Editing a nanobody against a DNA polymerase beta domain protein

The target, a DNA polymerase beta domain protein region from the Terrabacteria group: MTTTLNRNFNVPLKKIAEFCHKWEIIEFAVFGSILRDDFSSDSDIDCLVKFSENSYWSLFDRVKMKEELALILNRKVDLVNRKSIENSENWLRKQEILKTNKVIYVKE

The starting nanobody: QLQLVESGGGLVQAGGSMRLSCAASRNIDDYLVGWHRQAPGKQRELVAKILGDETNSADSVKGRFTISRDNTKNTVYLQMNSLKVEDTAVYYCAAVSEENMNLYWGQGTQVTVSS

Here is the predicted structure of the unmutated complex.
């Protein structure tokens, strides 16, 4: 099953849900150009994820997540931890991302 | 660009010791650095990692392998003691920074443990 986020891009919802289950992600959202008209075939997909409180992933694991997600979405991805954004001192980026993201998966 | 070069591998008798070195082309103080190994026909596995002063080792090598670093030389070490035949593998150094999530690998060094 897919859903259209942008005229030029459909999201494979079942594969996203399986990915989130595997990596203990409880909320998966997109942000950035995929939500705007300037999204192109060359654009990366910016993903914002919230992990379960009990998950323990190293940076080596985060690279694996990024690589798997890129295969699922057939694009380069940027995988951003929501907790890192919420704790960020970059106020402008924090406000932009937290106000404009679109959630496409939530754990029941 | 970060380049990683492993050295120190070779042939060793079971029960022996060996130290591997991973020399980085620039400062890696803020990197998560890890030693991985890959035996023939098996998947590459994390053996030990270091970030700042925090170290962690896989259960299979805990108590036998110690990871450490010398930031003045941009080098990370793996001290391997009480070596077993099953430790035979190609050992790889890997590094990743939190800021850009780029994963860098060395070319590997062979460790062969004979009985």
């Amino acid at each position: 099953m897919t859903t259209t986020l942008n005229r030029n891009f459909n999201v494979p919802l079942k594969k996203i849900a399986e990915f989130c289950h595997k990596w203990e992600i409880i909320e998966f959202a997109v942000f950035g150009s995929i939500l705007r008209d300037d999204f192109s075939s060359d654009s990366d997909i910016d993903c914002l994820v919230k992990f379960s409180e009990n998950s323990y992933w190293s940076l080596f694991d985060r690279v694996k997540m990024k690589e798997e997600l890129a295969l699922i979405l057939n694009r380069k991805v940027d995988l951003v931890n929501r907790k890192s954004i919420e704790n960020s001192e970059n106020w402008l980026r924090k406000q932009e991302i937290l106000k404009t993201n679109k959630v496409i998966y939530v754990k029941e | 660009q970060l380049q990683l070069v492993e050295s120190g591998g070779g042939l060793v008798q079971a029960g022996g010791s060996m130290r591997l070195s991973c020399a980085a082309s620039r400062n890696i103080d803020d990197y998560l650095v890890g030693w991985h190994r890959q035996a023939p026909g098996k998947q590459r596995e994390l053996v030990a990692k270091i970030l700042g002063d925090e170290t962690n080792s896989a259960d299979s090598v805990k108590g036998r392998f110690t990871i450490s670093r010398d930031n003045t030389k941009n080098t990370v070490y793996l001290q391997m003691n009480s070596l077993k035949v099953e430790d035979t593998a190609v050992y790889y150094c890997a590094a990743v920074s939190e800021e850009n999530m780029n994963l860098y690998w060395g070319q590997g060094t062979q460790v062969t443990v004979s009985s």

The site centred on the target's Leu59, Phe60 and Val63, a hydrophobic helical patch bordered by Ser58, Arg62 and Lys66. The nanobody covered it with Leu32 of CDR1, framework residues His36 and Leu46, and Ala94, Val96, Glu98, Met101 and Leu103 of CDR3. Numbering runs sequentially along each chain, without an antibody scheme.

All structures and binding outcomes here were predicted by computer, not measured. Each mutant was compared with the parent sequence, the best nanobody up to that point.

1. The mutant p.Val33Leu/p.Val96Ile enlarged Val33 in CDR1, which grazed target Phe60, and Val96, which rested on target Leu59 and Phe60. It ranked far worse and was dropped. No reliable binding arrangement emerged; crowding was a possible cause, but the two edits could not be separated.

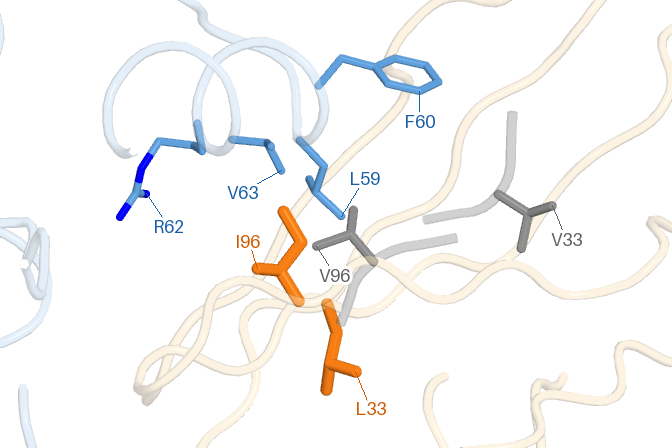
The edits p.Val33Leu/p.Val96Ile, with old side chains gray, new ones orange, and target Leu59, Phe60, Arg62 and Val63 blue. Throughout, dashed lines are the polar contacts of just the one model drawn; a bond that most other predictions lack is treated as absent in the text.

2. In p.Leu32Glu/p.Ser57Tyr/p.Ser97His, the replaced leucine had lain against target Leu59 and Phe60, Ser57 in CDR2 had no lasting contact, and Ser97 in CDR3 had brushed target Leu59. The modelled interaction got weaker, so the parent sequence stayed. The mutant could not be placed with confidence, leaving the cause open.

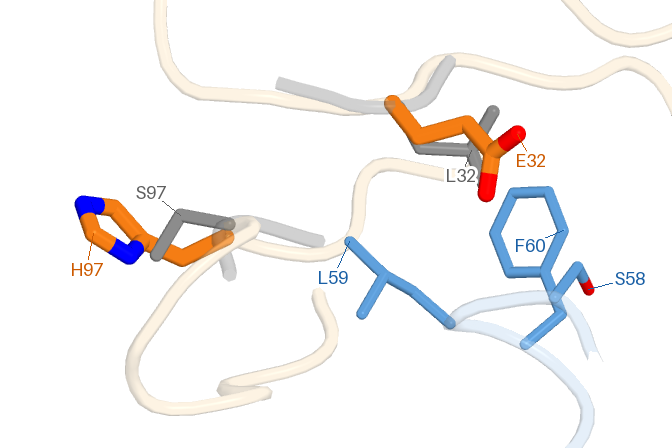
The edits p.Leu32Glu/p.Ser97His, laid onto the earlier pose beside target Ser58, Leu59 and Phe60.

3. The mutant p.Leu32Glu/p.Glu54Arg/p.Asn100Asp changed the same leucine, along with Glu54 in CDR2, which had no steady partner, and Asn100 in CDR3, which grazed target Lys66. The modelled interface improved, and this became the parent sequence. Glu32 lay against target Ser58, Leu59 and Phe60 and hydrogen-bonded to the backbone of the latter two. Arg54 and Asp100 made no steady contact, while Leu46 left target Phe60 and Met101 left target Leu59. A carboxylate suits the exposed amides at a helix's start, which may explain the gain. However, the preceding mutant also carried Glu32, so the accompanying edits mattered.

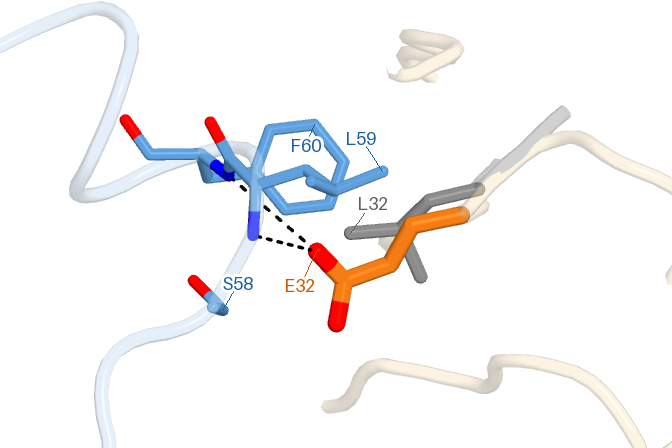
The edit p.Leu32Glu beside target Ser58, Leu59 and Phe60.

4. The edit p.Met101Glu put an acid where methionine touched target Arg62 and Val63. It was predicted to be strongly deleterious and was discarded. No dependable complex was found, suggesting that this position needed hydrophobic packing despite the positive charges nearby.

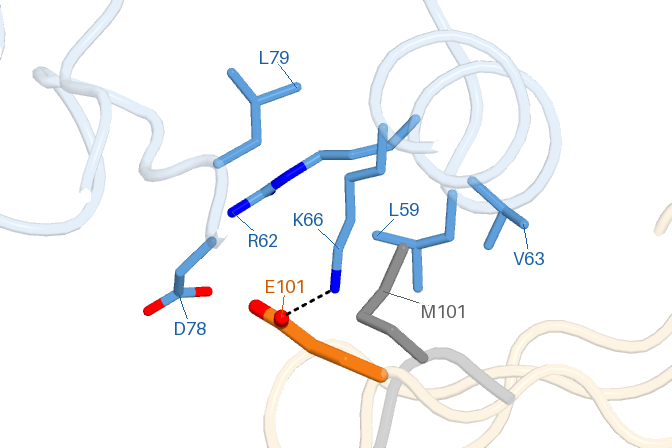
The edit p.Met101Glu among target Leu59, Arg62, Val63, Lys66, Asp78 and Leu79.

5. With p.Lys49Asp/p.Ala95Ile/p.Leu103Trp, the edits fell on Lys49 in CDR2, against target Ser58, and on Ala95 and Leu103 in CDR3, which respectively grazed and pressed on target Phe60. The mutant ranked worse and was set aside. In a shifted pose, Asp49 hydrogen-bonded to the backbone of target Leu59, and both it and Leu46 reached target Phe60. Ala94 lost that ring, Ile95 had no steady contact, and Trp103 only skimmed target Leu59 and Val63. The added bulk may have displaced CDR3.

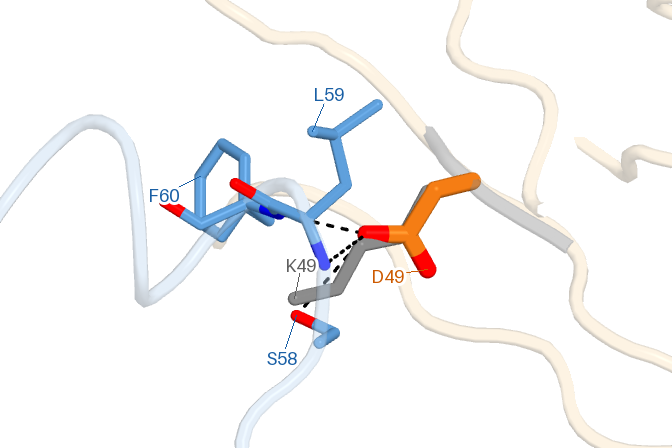
The edit p.Lys49Asp near target Ser58, Leu59 and Phe60, with the old binder laid onto the new pose.

6. On its own, p.Val96Ile added a carbon to the valine lying on target Leu59 and Phe60. The modelled interface deteriorated, and valine stayed. Ile96 kept the same partners and Arg54 reached target Tyr56, but Met101 lost target Val63. The space at position 96 was probably already filled.

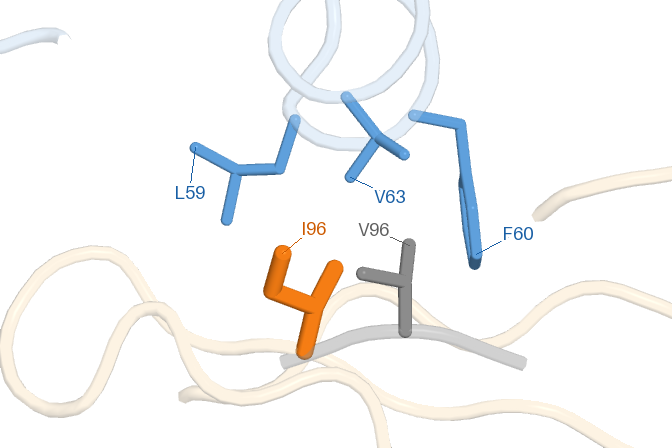
The edit p.Val96Ile against target Leu59, Phe60 and Val63.

7. The mutant p.Glu32Arg/p.Lys49Ile/p.Ala95Val replaced the glutamate bonded to the target backbone, the lysine on target Ser58 and the alanine near target Phe60. It ranked far worse and was not kept. No convincing pose remained, plausibly because arginine cannot accept the hydrogen bonds that glutamate did, though the other edits may have contributed.

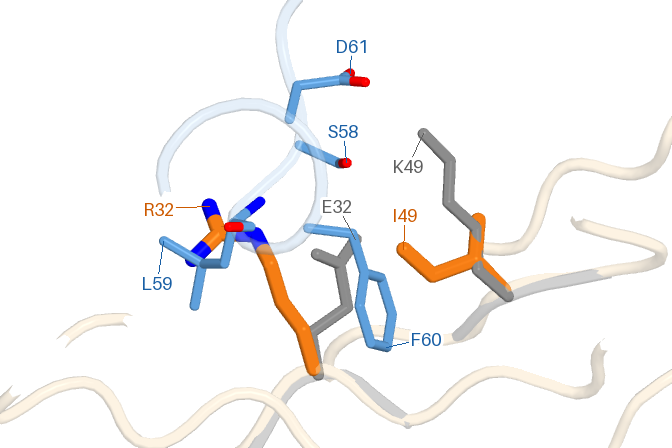
The edits p.Glu32Arg/p.Lys49Ile, laid onto the earlier pose by target Ser58, Leu59, Phe60 and Asp61.

8. The edit p.Met101Leu exchanged the methionine on target Arg62 and Val63 for a branched side chain. The modelled interaction got stronger, and the edit was carried forward. Leu101 nestled against target Arg62, Lys66 and Leu79, and that lysine formed hydrogen bonds with the nanobody's Asn102 and the backbones of Asp100 and Leu101. Leucine seemingly fitted the aliphatic stems of the basic residues and positioned the loop for these bonds.

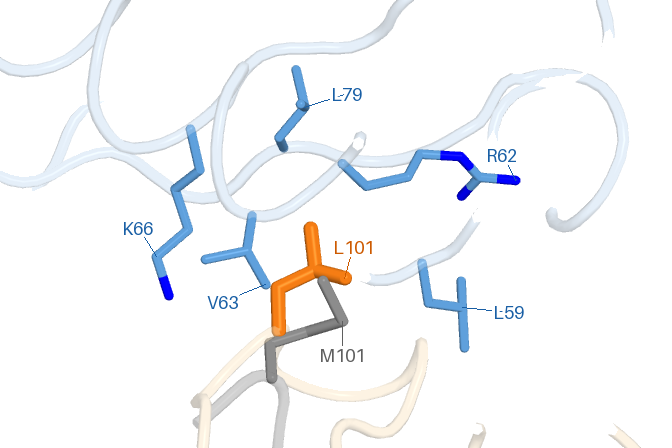
The edit p.Met101Leu among target Leu59, Arg62, Val63, Lys66 and Leu79.

9. In p.Ser97His/p.Asn102Ile, both within CDR3, the serine had brushed target Leu59 and the asparagine had hydrogen-bonded to target Lys66. The pair was predicted to be beneficial and joined the parent sequence. His97 and Ile102 touched those respective partners only lightly, so the contacts did not explain the gain.

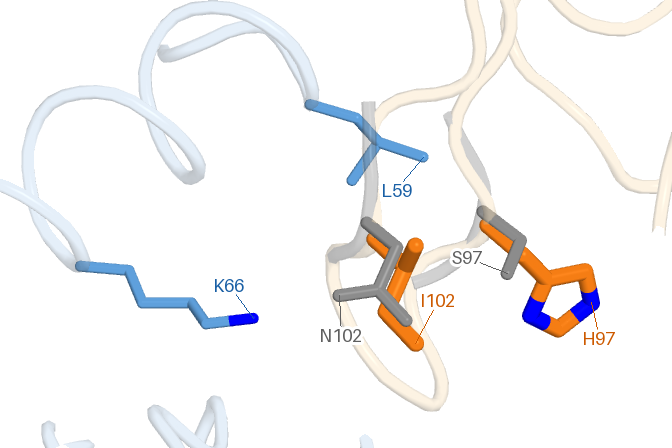
The edits p.Ser97His/p.Asn102Ile near target Leu59 and Lys66.

10. The mutant p.Arg54Ser/p.Leu101Val/p.Ile102Val shortened the leucine on target Arg62, Lys66 and Leu79, along with Arg54 and Ile102, which grazed target Tyr56 and Lys66 respectively. The modelled interface deteriorated sharply, and the parent sequence stood. Val101 kept its backbone bond but touched target Val63 instead of Leu79, while Ser54 and Val102 had no steady partners. Glu98 also lost a salt bridge to target Arg62 and a hydrogen bond to target Ser84, suggesting a disturbance that spread along CDR3.

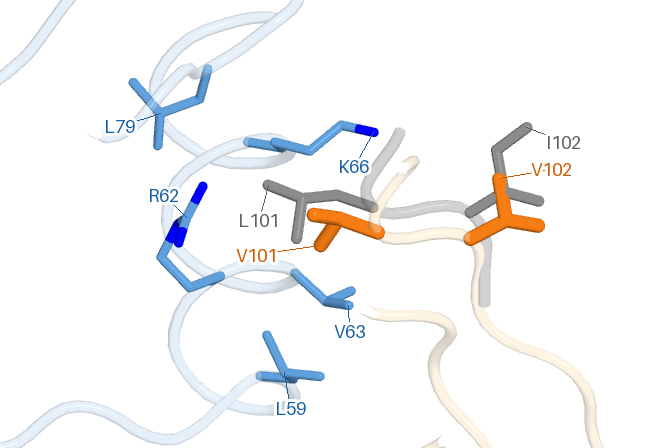
The edits p.Leu101Val/p.Ile102Val with target Leu59, Arg62, Val63, Lys66 and Leu79.

11. The edits p.Glu32Thr/p.Arg54Val replaced the acid bonded to target Leu59 and Phe60 and the arginine skimming target Tyr56. The modelled interaction got much weaker, and neither was kept. Thr32 still touched both partners but without hydrogen bonds, the likeliest cause. Val54 had no steady contact, Leu46 regained target Phe60, and Leu101 lost target Leu79.

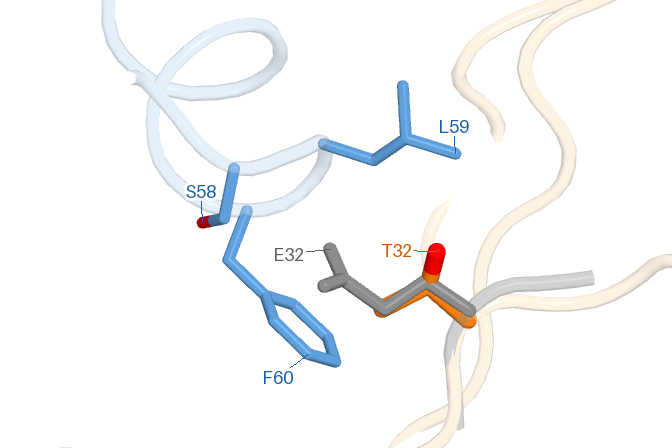
The edit p.Glu32Thr beside target Ser58, Leu59 and Phe60.

12. Aromatic rings entered with p.Glu32Phe/p.Val33Phe/p.Glu98Trp. Glu32 had bonded to the target backbone, Val33 had grazed target Phe60, and Glu98 had engaged target Leu59, Arg62 and Ser84. Predicted to be strongly deleterious, the mutant was dropped. It found no reliable placement, perhaps through both added bulk and lost polar bonds.

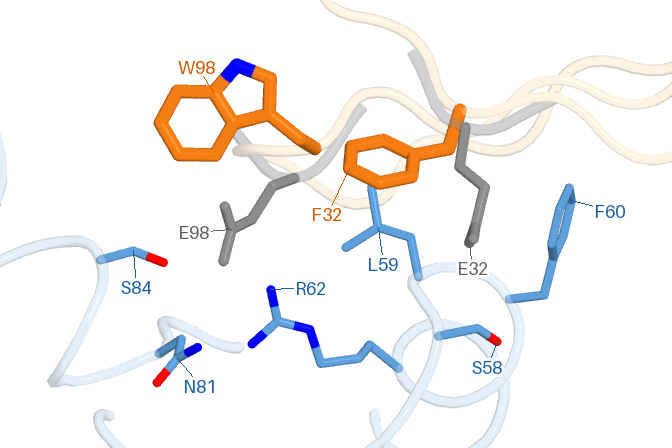
The edits p.Glu32Phe/p.Glu98Trp, laid onto the earlier pose with target Ser58, Leu59, Phe60, Arg62, Asn81 and Ser84.

13. The edit p.Glu32Asp kept the charge but shortened the side chain bonded to target Leu59 and Phe60. This mutant ranked worse, so glutamate remained. Asp32 touched both but hydrogen-bonded only to Leu59, and neither it nor Lys49 still rested on target Ser58. Reach apparently mattered as well as charge.

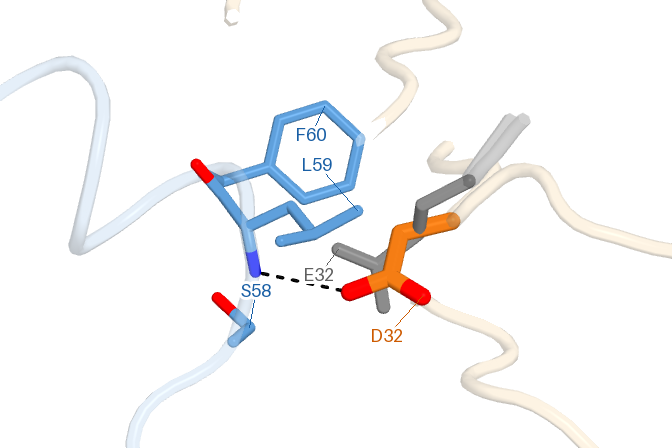
The edit p.Glu32Asp beside target Ser58, Leu59 and Phe60.

14. The mutant p.Glu32Val/p.Val96Tyr/p.Glu98Tyr altered Glu32 and Val96, both on target Leu59 and Phe60, and the acid paired with target Arg62. It ranked far worse and was discarded. Its pose was uncertain, but the missing carboxylates and a ring in valine's small space were plausible causes.

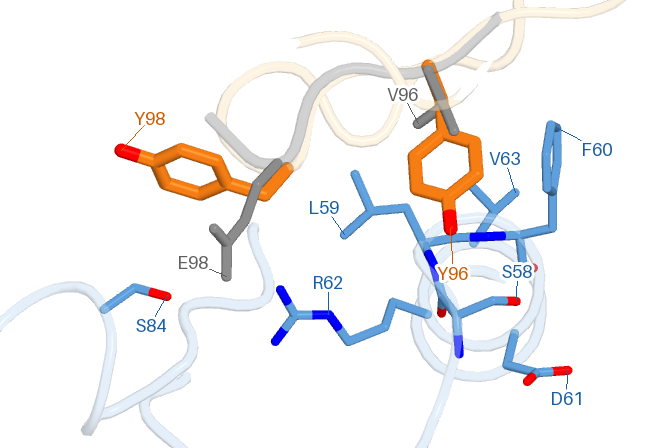
The edits p.Val96Tyr/p.Glu98Tyr, laid onto the earlier pose near target Ser58 through Val63 and Ser84.

15. In p.Ala95Met/p.Leu103Tyr, the alanine had lightly touched target Phe60 and the leucine had covered target Phe60 and Val63. The modelled interface deteriorated greatly, leaving the parent sequence in place. Tyr103 kept leucine's partners and Met95 had none, while Ala94 lost target Phe60 and Leu101 lost target Leu79. Larger side chains may have pushed their neighbours away.

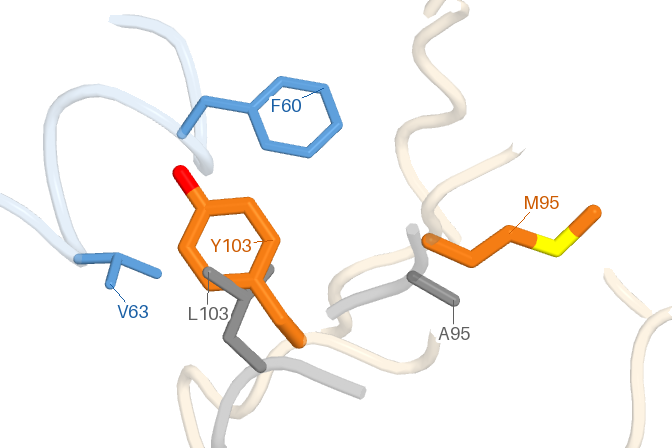
The edits p.Ala95Met/p.Leu103Tyr by target Phe60 and Val63.

16. The edits p.Glu98Val/p.Leu101Tyr replaced the acid bonded to target Arg62 and Ser84 and the leucine against target Arg62, Lys66 and Leu79. Together they were predicted to be highly deleterious and were dropped. No trustworthy arrangement emerged; valine cannot form a salt bridge, and tyrosine may have been too large.

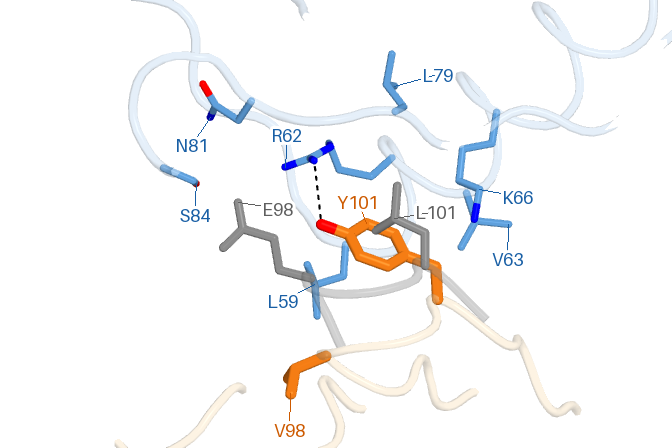
The edits p.Glu98Val/p.Leu101Tyr among target residues including Arg62, Lys66, Leu79 and Ser84.

17. The mutant p.Val96Leu/p.Leu101Arg lengthened the valine on target Leu59 and Phe60 and put a positive charge where leucine met target Arg62, Lys66 and Leu79. The modelled interaction got far weaker, and the parent sequence was retained. The complex could not be modelled confidently, possibly because of crowding at position 96 and charge repulsion at 101.

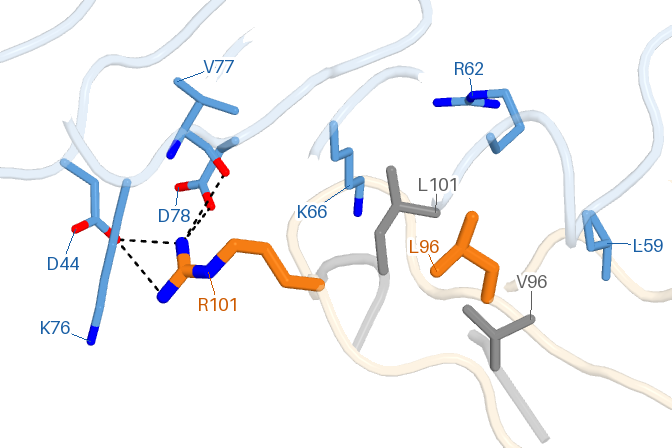
The edits p.Val96Leu/p.Leu101Arg near target residues including Leu59, Arg62, Lys66 and Asp78.

The best design was mutant 9, which carried p.Leu32Glu/p.Glu54Arg/p.Ser97His/p.Asn100Asp/p.Met101Leu/p.Asn102Ile. It ranked far better than the start and had a confidently predicted interface.

Its sequence: QLQLVESGGGLVQAGGSMRLSCAASRNIDDYEVGWHRQAPGKQRELVAKILGDRTNSADSVKGRFTISRDNTKNTVYLQMNSLKVEDTAVYYCAAVHEEDLILYWGQGTQVTVSS

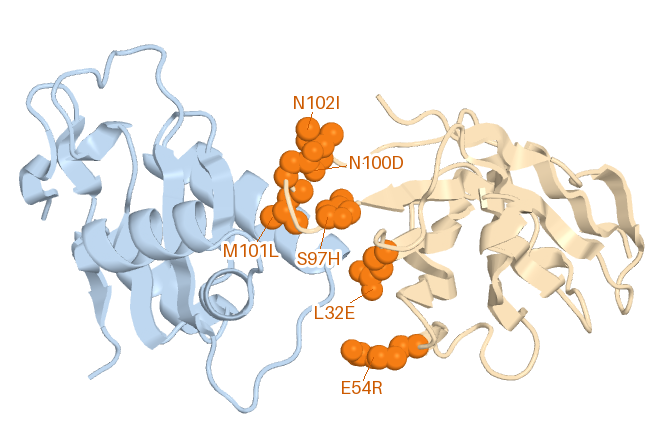
The whole final complex, with the target pale blue, the nanobody pale orange and side chains that differ from the start as orange spheres.

The predictions favored a binder that surrounded the target's Leu59, Phe60 and Val63 with close packing from His36, Ala94, Val96 and Leu103, and added polar bonds around that patch. They preferred glutamate at position 32, long enough to reach the backbone of both target Leu59 and Phe60, with Lys49 resting on target Ser58. Glu98 paired with target Arg62 and Ser84, although it was never edited alone. At position 101 they preferred leucine, which reached target Leu79 while the loop backbone bonded to target Lys66.

The changes to avoid, by these predictions, were shortening or removing the acid at 32, enlarging Val96, and placing a charge at 101. Larger residues at 33, 95 and 103 and replacements of Glu98 also ranked poorly, though they were tested only alongside other edits.